# Substitutions in an antibody Fv against a YbaY family lipoprotein

The target is a YbaY family lipoprotein from Paracoccaceae: MPRFMRTVTGAILTATLAACVYTAGGAASESLRGTATYLERIALPPNAVLEVKLVDVSRMDAPAVTISSYKAPISAVPAHWQMSYEARAIEANHSYALEARITSGSDLMFITTTHNPVFTGAPDKTDLTLQRAGN

The starting Fv, numbered sequentially along each chain: VH: QVQLQQSGPEDVKPGASVKISCKASGYSISSFATYWNWVKQSPGKGLEWLAHIDDNEEAKYNPSLKSRATLTVDKSSSTVYLELRSLTSEDSSVYYCARIGLSGGKWLMDYWGQGTTVTVSS VL: DIVMTQTPSSLPVSLGDQASISCRSSQSVLYPNFGNPLEWYLQKPGQSPKLLIYKASNRASGVPDRFSGSGSGTDFTLKISRVEAEDLGIYYCFQRYQEPFTFGAGTKLELK

Backbone model:
Amino acid sequence: MPRFMRTVTGAILTATLAACVYTAGGAASESLRGTATYLERIALPPNAVLEVKLVDVSRMDAPAVTISSYKAPISAVPAHWQMSYEARAIEANHSYALEARITSGSDLMFITTTHNPVFTGAPDKTDLTLQRAGN
Amino acid sequence: QVQLQQSGPEDVKPGASVKISCKASGYSISSFATYWNWVKQSPGKGLEWLAHIDDNEEAKYNPSLKSRATLTVDKSSSTVYLELRSLTSEDSSVYYCARIGLSGGKWLMDYWGQGTTVTVSS
Amino acid sequence: DIVMTQTPSSLPVSLGDQASISCRSSQSVLYPNFGNPLEWYLQKPGQSPKLLIYKASNRASGVPDRFSGSGSGTDFTLKISRVEAEDLGIYYCFQRYQEPFTFGAGTKLELK
Repeated sequence: MPRFMRTVTGAILTATLAACVYTAGGAASESLRGTATYLERIALPPNAVLEVKLVDVSRMDAPAVTISSYKAPISAVPAHWQMSYEARAIEANHSYALEARITSGSDLMFITTTHNPVFTGAPDKTDLTLQRAGN
Repeated sequence: QVQLQQSGPEDVKPGASVKISCKASGYSISSFATYWNWVKQSPGKGLEWLAHIDDNEEAKYNPSLKSRATLTVDKSSSTVYLELRSLTSEDSSVYYCARIGLSGGKWLMDYWGQGTTVTVSS
Repeated sequence: DIVMTQTPSSLPVSLGDQASISCRSSQSVLYPNFGNPLEWYLQKPGQSPKLLIYKASNRASGVPDRFSGSGSGTDFTLKISRVEAEDLGIYYCFQRYQEPFTFGAGTKLELK
């Protein structure tokens, strides 16, 4: 339910989301949304960017594979994010997670350091808390 | 431990192109949030940052390259490539790759390749 | 482009001397609350550059405590409290605040 919350929760949504025909790729497009925040009470630089990635982490000995992402300017937290992904990109016996970072130029300001699993059957971990990178 | 291994020396003629590789090894590297950089060192001159490409394969270039360079990544082999086109004698230099990433929770450019010498001779 | 002005260009020393190298940027490289993405590198003859200092004042792993960095904004200093033979080479400051990233011209630390 939460993954469809954007539009699909409200019954509405059904007719609306039956507008899944609206998806250009011919495949049903699903939506994932949440928040990103950090606990430090500090202002971000004016050119800060939030990136949230949905990744396949099934192979422990290989880099995670990006399924979908969100990338946008950020001026304050908590920040709302939303991404679309193709339902067929989600395979039943694979493991998926969310990763997020806040950067300014090539400088890393904040990054997720804990596991944020999604599509496990348990509630998705979509409200992300980022940790300050370095000191 | 991360190691960056660059391709061997190149002797080329003016007007030619060269493609230099930089292969990363070391399975303890986080693949998330990584930047691969290229740095030029000319004889008698210091270091010049040329370009970087990130884990999204998005590249940015020093304007001094005048659109003569292309960075690419082969993720399956953990290899970054720098292609330089329309070479002149001013391109005769040592070219270093360097990786920015998390090392012990710190955001560092602490891994450098051994350098690749390019010689452009008339 | 941010210009990094390094002085002196050459610094002759005797072993055991204190050495001081200055780096000045043409504009501030300070991120309020996040520090200065300013780094110091040493390049020994025939070797790749090696990171010594990051964020203006933090020593990289394995760097002896005789190296210290200081400064903020536009003016930065690298100090070596007691120069050893393995410290000889060319020192570069480097800013990662704004693309294109830029190095100072270098300071050669050499024996008198």

All structures and binding changes here are computer predictions, not laboratory measurements.

## Heavy Gly105Ser + light Phe34Tyr

Q: Heavy Gly105 hydrogen-bonds to target Gly134, backbone to backbone. Light Phe34 rests against target Ile42, Leu44, Pro45, Met109 and Phe110. What happens with serine and tyrosine in their places?

A: The variant is expected to be a much weaker binder than the starting design, which remains the parent. No reliable complex emerges. Serine may strain the loop, or tyrosine's hydroxyl may suit the hydrophobic patch poorly.

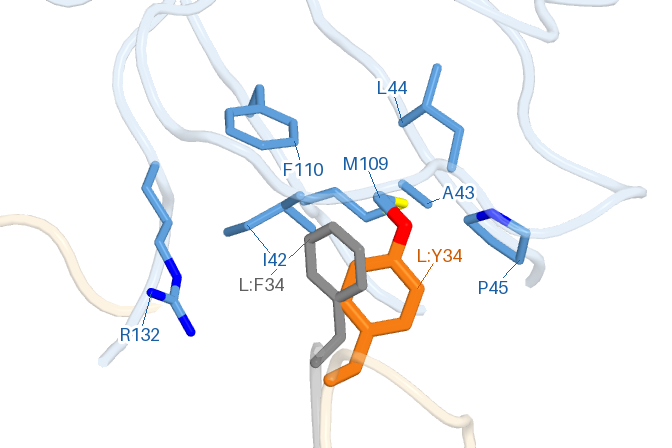
Light Phe34Tyr beside target Ile42, Leu44 and Met109, with the old side chain gray, the new one orange and the target blue. Dashes in these pictures mark polar contacts in a single prediction; the description keeps to bonds found in a majority of the models.

## Light Phe34Ile

Q: Can isoleucine, also hydrophobic, replace light Phe34 on that patch?

A: Predicted binding falls sharply, with no dependable pose. The patch probably needs the ring's reach and flat face, which a short, branched side chain lacks.

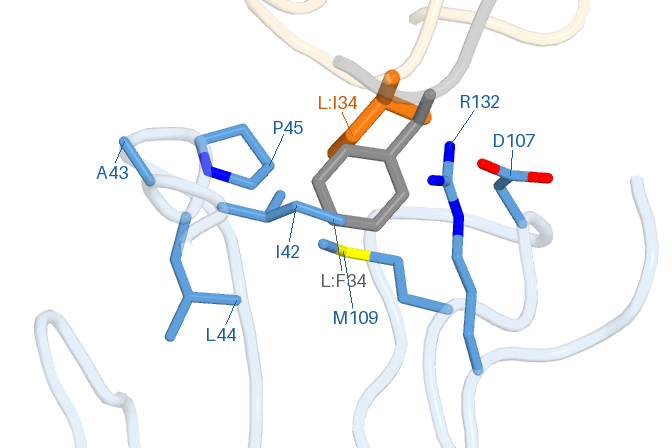
Light Phe34Ile with target Ile42, Pro45 and Met109.

## Heavy Asn56Leu

Q: Heavy Asn56 hydrogen-bonds to target Glu51 and Lys53. How does leucine, similar in size, compare?

A: A weaker binder is expected. Leucine lies against target Lys53 and Ser69 but cannot hydrogen-bond through its side chain. Heavy Asp54 also comes near target Glu51, a like charge, and light Phe34 loses target Leu44. This charged surface seems to prefer a polar partner.

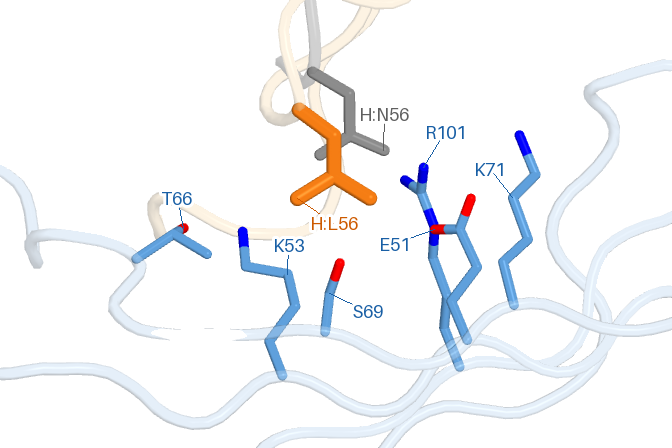
Heavy Asn56Leu near target Glu51, Lys53 and Ser69.

## Light Pro37Arg

Q: Light Pro37 only grazes target Asp107. What does a positively charged arginine do here?

A: Predicted binding is essentially unchanged, and the parent stays. Arginine forms a salt bridge with target Asp107, but light Tyr31 loses target Pro45 and light Phe34 loses target Leu44. Gain and losses may cancel.

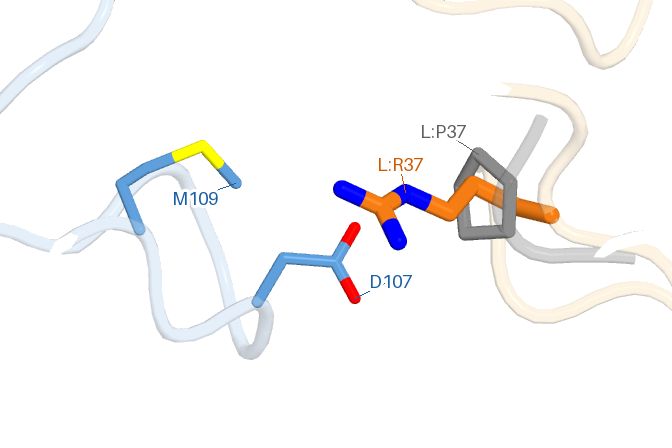
Light Pro37Arg with target Asp107 and Met109.

## Heavy Asn56Ile + light Asn33Pro

Q: Heavy Asn56 bonds to target Glu51 and Lys53, while light Asn33 touches target Ile42 and hydrogen-bonds through its backbone to target Arg132. How do isoleucine and proline fare?

A: This pair is expected to bind far more weakly, and its placement is uncertain. Isoleucine lacks a polar group, and proline restricts the backbone and removes its NH. Either could be responsible.

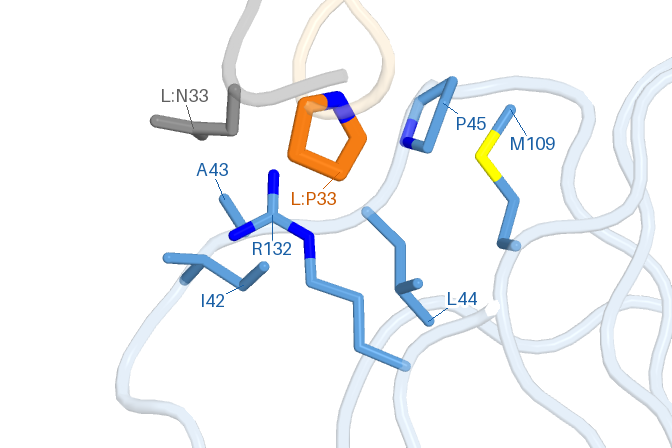
Light Asn33Pro, laid onto the parent's pose, near target Ile42 and Arg132.

## Heavy Gly105Ala + light Tyr31Trp

Q: Heavy Gly105 pairs with the backbone of target Gly134. Light Tyr31 contacts target Pro45, Ser104, Asp107 and Met109, hydrogen-bonding to Ser104. What follows from enlarging both?

A: The prediction is a much weaker binder with no trustworthy pose. Both variants that replace heavy Gly105 do poorly, suggesting a need for glycine, but each carries another substitution. Here tryptophan might simply be too large.

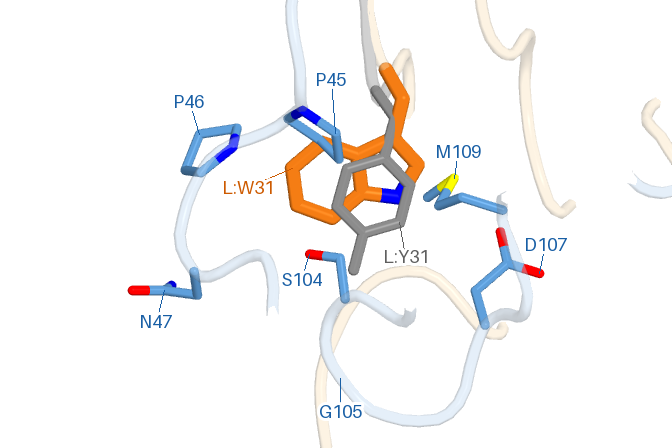
Light Tyr31Trp among target Pro45, Ser104, Asp107 and Met109.

## Light Pro32Trp + light Phe101Val

Q: Light Pro32 brushes target Ala43, and light Phe101 sits against target Ser106. What if the first grows and the second shrinks?

A: Expected binding drops steeply, and no convincing complex forms. Losing proline may loosen CDR-L1, while valine may leave a gap beside target Ser106; the effects cannot be separated.

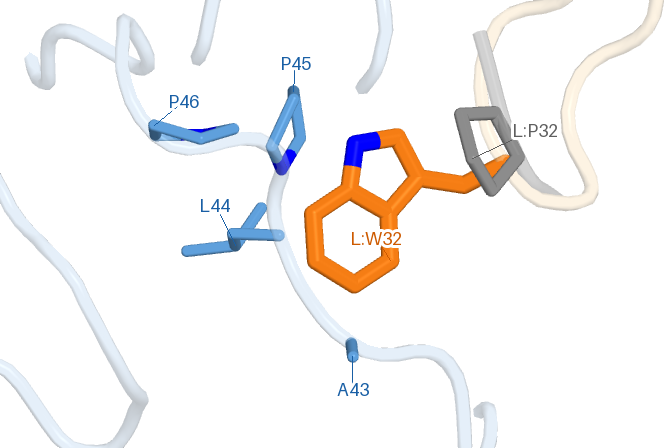
Light Pro32Trp beside target Ala43, Leu44 and Pro45.

## Heavy Tyr35Arg + light Tyr31Phe

Q: Heavy Tyr35 leans on target Ser106. Light Tyr31 hydrogen-bonds to target Ser104 and also touches target Pro45, Asp107 and Met109. What comes of replacing both tyrosines?

A: The variant is expected to be a much stronger binder and becomes the parent. Heavy Arg35 hydrogen-bonds to the backbone of target Ser106, as heavy Trp107 ceases to, and light Glu99 gains a hydrogen bond to the same serine. Light Phe31 still packs against target Ser104, Asp107 and Met109, without the hydrogen bond or Pro45. Light Arg96 loses its salt bridge to target Asp107. Better bonding around target Ser106 may outweigh these losses, though neither substitution is tested alone.

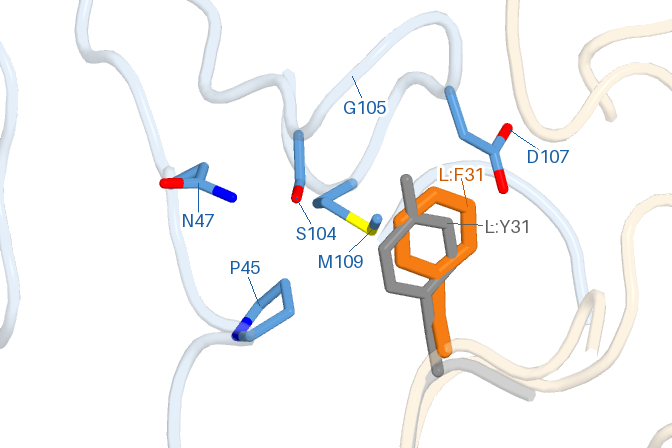
Light Tyr31Phe with target Ser104, Asp107 and Met109.

## Light Asn36Ser

Q: Light Asn36 makes no lasting contact with the target. Does a smaller serine matter?

A: A stronger binder is predicted, so this substitution joins the previous pair in the parent. Serine has no lasting contact either, leaving the gain unexplained; an effect on the shape of CDR-L1 is possible.

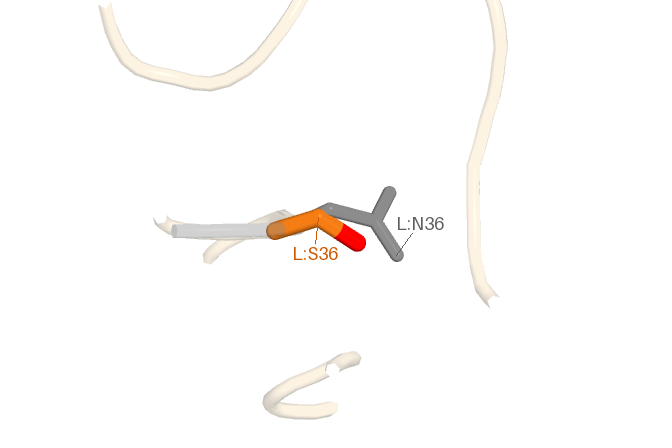
Light Asn36Ser, with no target residue close enough to draw.

## Heavy Ala33Tyr

Q: Heavy Ala33 lightly touches target Arg101, Leu108 and Ile111. How does a tyrosine ring fit?

A: The result is expected to be a far weaker binder. The Fv shifts and tyrosine finds no stable contact. Light Phe31 regains target Pro45, but heavy Phe32 loses target Ile111, light Glu99 loses target Ser106, and a salt bridge from light Lys55 to target Asp107 breaks. The ring probably lacks room.

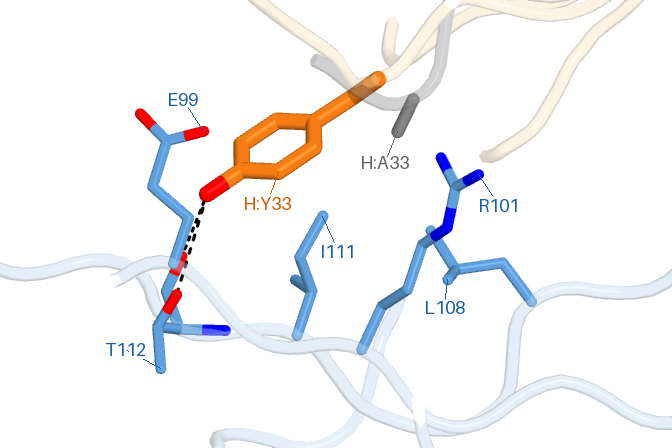
Heavy Ala33Tyr near target Arg101, Leu108 and Ile111.

## Heavy Asp55Glu + light Asn33Tyr

Q: Heavy Asp55 forms salt bridges with target Lys53 and Arg101. In the current parent, light Asn33 hydrogen-bonds to the backbone of target Ala43 and, through its own backbone, to target Arg132. What do glutamate and tyrosine bring?

A: They bring a large predicted loss of binding and no reliable pose. Glutamate keeps the charge but may overreach, and tyrosine cannot reproduce asparagine's amide. Either or both may matter.

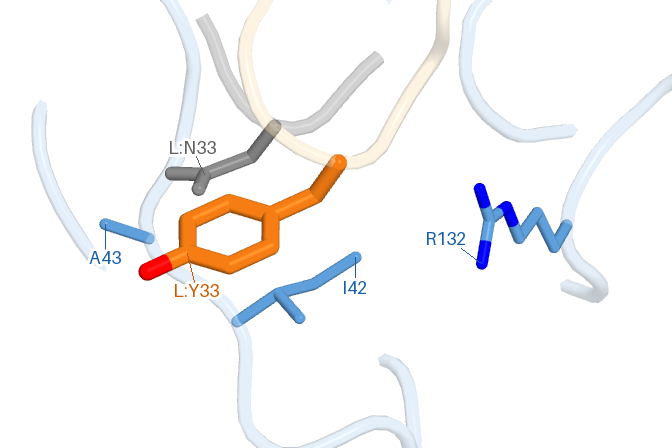
Light Asn33Tyr with target Ile42, Ala43 and Arg132.

## Heavy Ser31Thr + heavy Asn56Met

Q: Heavy Ser31 skims target Pro63 and Ala64, and heavy Asn56 bonds to target Glu51 and Lys53. How do threonine and methionine perform?

A: Much weaker binding is expected, with the complex poorly defined. Like leucine and isoleucine, methionine removes the amide at heavy 56, a plausible cause, although threonine may contribute.

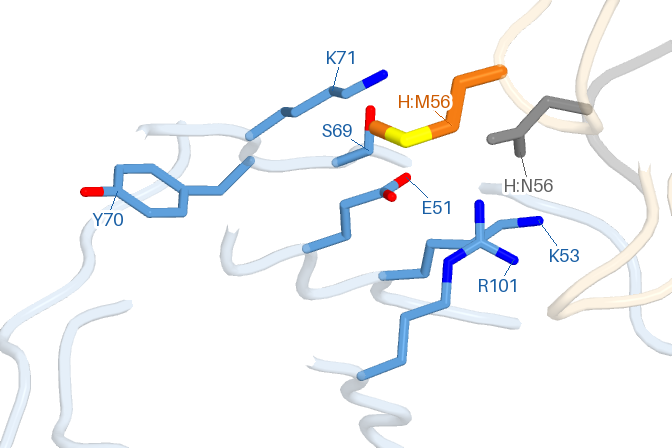
Heavy Asn56Met near target Glu51, Lys53 and Lys71.

## Light Asn33Gly + light Phe34Leu

Q: Light Asn33 bonds to target Ala43 and Arg132, and light Phe34 covers the hydrophobic patch from target Ile42 to Phe110. What happens when both shrink?

A: This variant is expected to be a much weaker binder. Glycine keeps only the backbone bond to target Arg132. Leucine touches target Ile42, Met109 and Arg132 but misses Leu44, Pro45 and Phe110. Light Phe31 loses target Met109, and light Lys55 loses target Asp107. Like charges also approach: light Lys55 nears target Arg132, and heavy Arg35 nears target Arg101. Poorer coverage of the patch likely contributes, though glycine may share the blame.

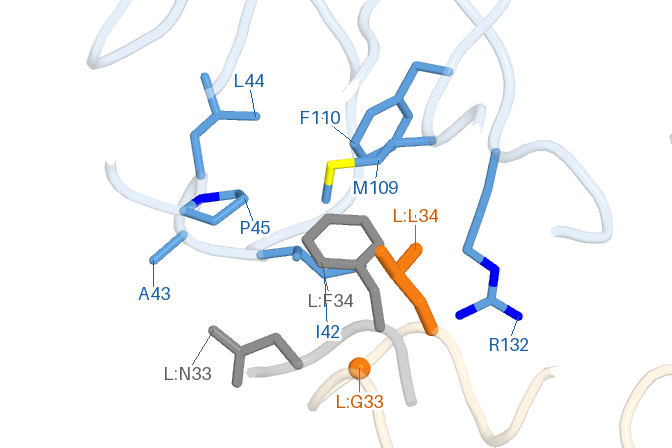
Light Phe34Leu and light Asn33Gly with target Ile42, Ala43, Met109 and Arg132.

## Light Asn33Glu

Q: Can glutamate stand in for light Asn33 beside target Ala43 and Arg132?

A: It is predicted to bind more weakly. Glutamate touches target Ile42 and keeps the backbone bond to Arg132, but the Ala43 bond disappears, as does light Lys55's bridge to target Asp107. A carboxylate cannot donate a hydrogen bond as an amide can, which may explain the loss.

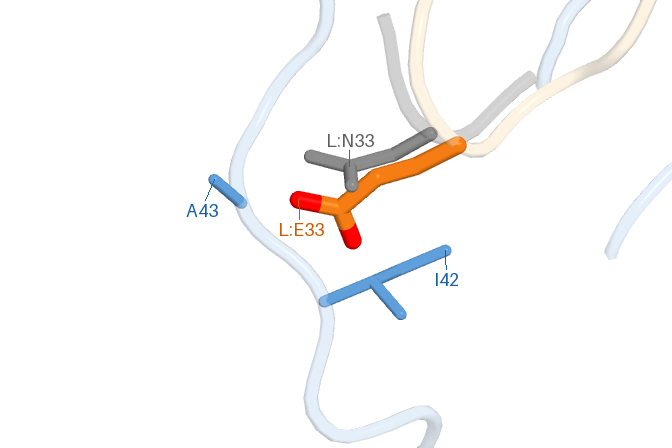
Light Asn33Glu beside target Ile42 and Ala43.

## Light Asn33Phe + light Tyr97Asn

Q: Light Asn33 bonds to target Ala43 and Arg132, while light Tyr97 just reaches target Ser106. What do phenylalanine and asparagine change?

A: A far weaker binder is expected. The Fv moves, leaving phenylalanine against target Ile42 with neither hydrogen bond, and the new asparagine grazing target Asn135. CDR-H3 picks up target Ile111, Thr113 and Gly134, but heavy Trp107, light Phe31 and light Phe34 lose target Asp107, Ser104 and Ile42, respectively. Lost anchoring at light 33 may be involved, though the pair leaves this open.

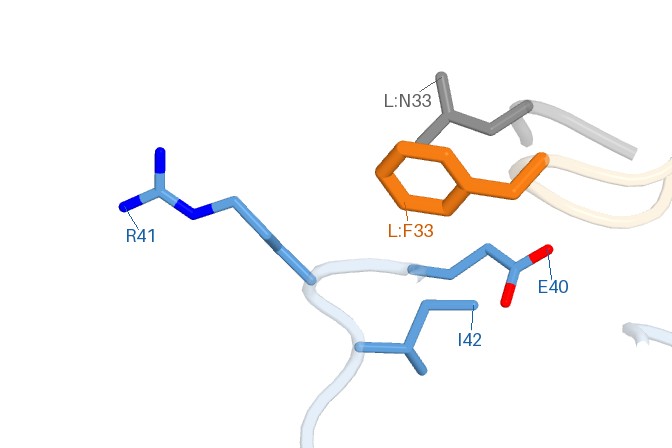
Light Asn33Phe, with the parent laid onto the new pose, near target Glu40, Arg41 and Ile42.

## Light Pro32Leu

Q: Light Pro32 has no persistent target contact in this parent. What is the effect of leucine?

A: Predicted binding weakens greatly. Leucine makes no persistent contact either, yet light Phe31, Lys55 and Glu99 lose their links to target Ser104, Asp107 and Ser106, respectively. Proline probably holds CDR-L1 in shape, consistent with the earlier variant bearing tryptophan here.

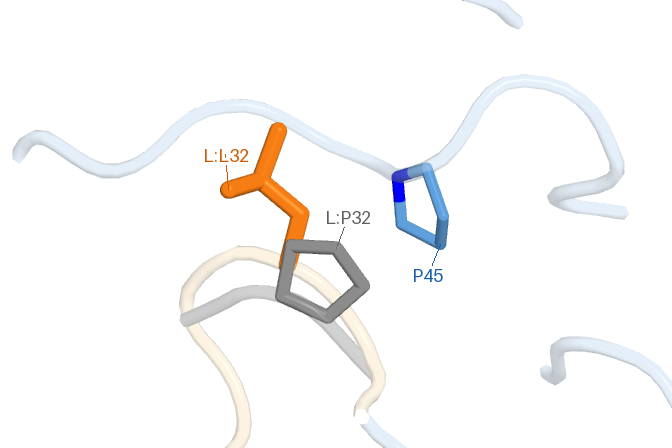
Light Pro32Leu near target Pro45.

## Heavy Phe32Trp

Q: Heavy Phe32 nestles against target Lys53, Glu99, Ala100, Arg101 and Ile111. How does a larger ring do?

A: The variant is expected to be a weaker binder. Tryptophan touches the same residues, so the contacts do not explain why; its bulk may fit less comfortably.

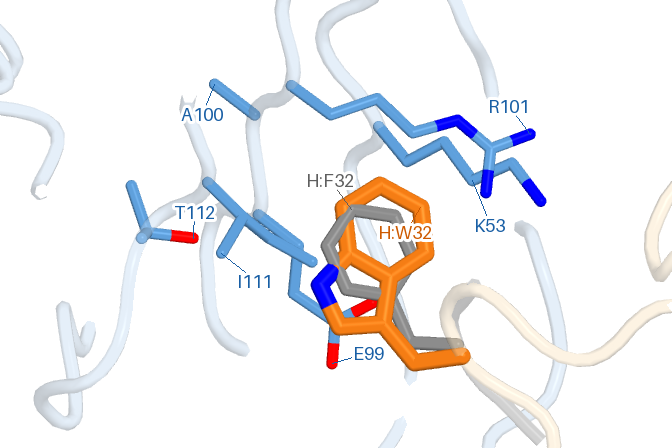
Heavy Phe32Trp with target Lys53, Glu99, Arg101 and Ile111.

## The final design and what the target wants

The best design carries heavy Tyr35Arg + light Tyr31Phe + light Asn36Ser and is expected to be a much stronger binder than the start: VH: QVQLQQSGPEDVKPGASVKISCKASGYSISSFATRWNWVKQSPGKGLEWLAHIDDNEEAKYNPSLKSRATLTVDKSSSTVYLELRSLTSEDSSVYYCARIGLSGGKWLMDYWGQGTTVTVSS VL: DIVMTQTPSSLPVSLGDQASISCRSSQSVLFPNFGSPLEWYLQKPGQSPKLLIYKASNRASGVPDRFSGSGSGTDFTLKISRVEAEDLGIYYCFQRYQEPFTFGAGTKLELK

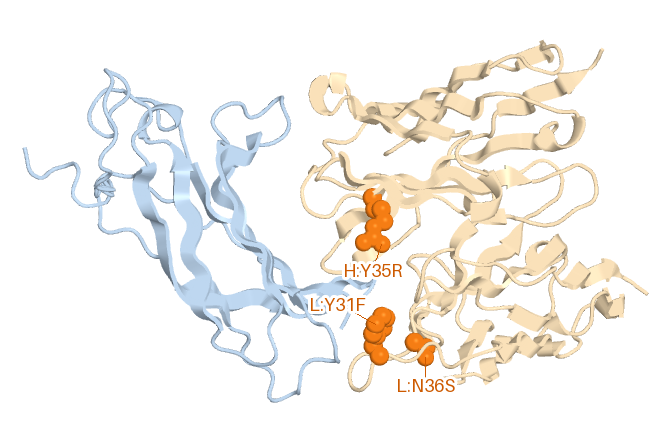
The final complex, with the target pale blue, the Fv pale orange and the substituted side chains as orange spheres.

The predictions favor phenylalanine at light 34, on the target's hydrophobic patch, and at heavy 32, over the strands bearing target Lys53 and Arg101. Around target Ser104 to Met109, they favor heavy Arg35 together with light Phe31, supported by heavy Trp107 and light Lys55, Glu99 and Phe101.

Polar sites appear to want matched partners: heavy Asn56 for target Glu51 and Lys53, and light Asn33 for target Ala43. The final model also retains salt bridges from heavy Asp55 to target Lys53 and Arg101 and from heavy Glu58 to target Lys71, plus heavy Gly105's backbone bond to target Gly134, though none of these residues is tested alone.

Light Pro32 and Ser36 are favored without steady contact, perhaps for loop shape. The predictions argue against bulk at heavy 32 or 33, aliphatic side chains at light 34, and giving up the amides at heavy 56 or light 33. An added salt bridge offers no expected gain when nearby packing is lost, as with light Pro37Arg.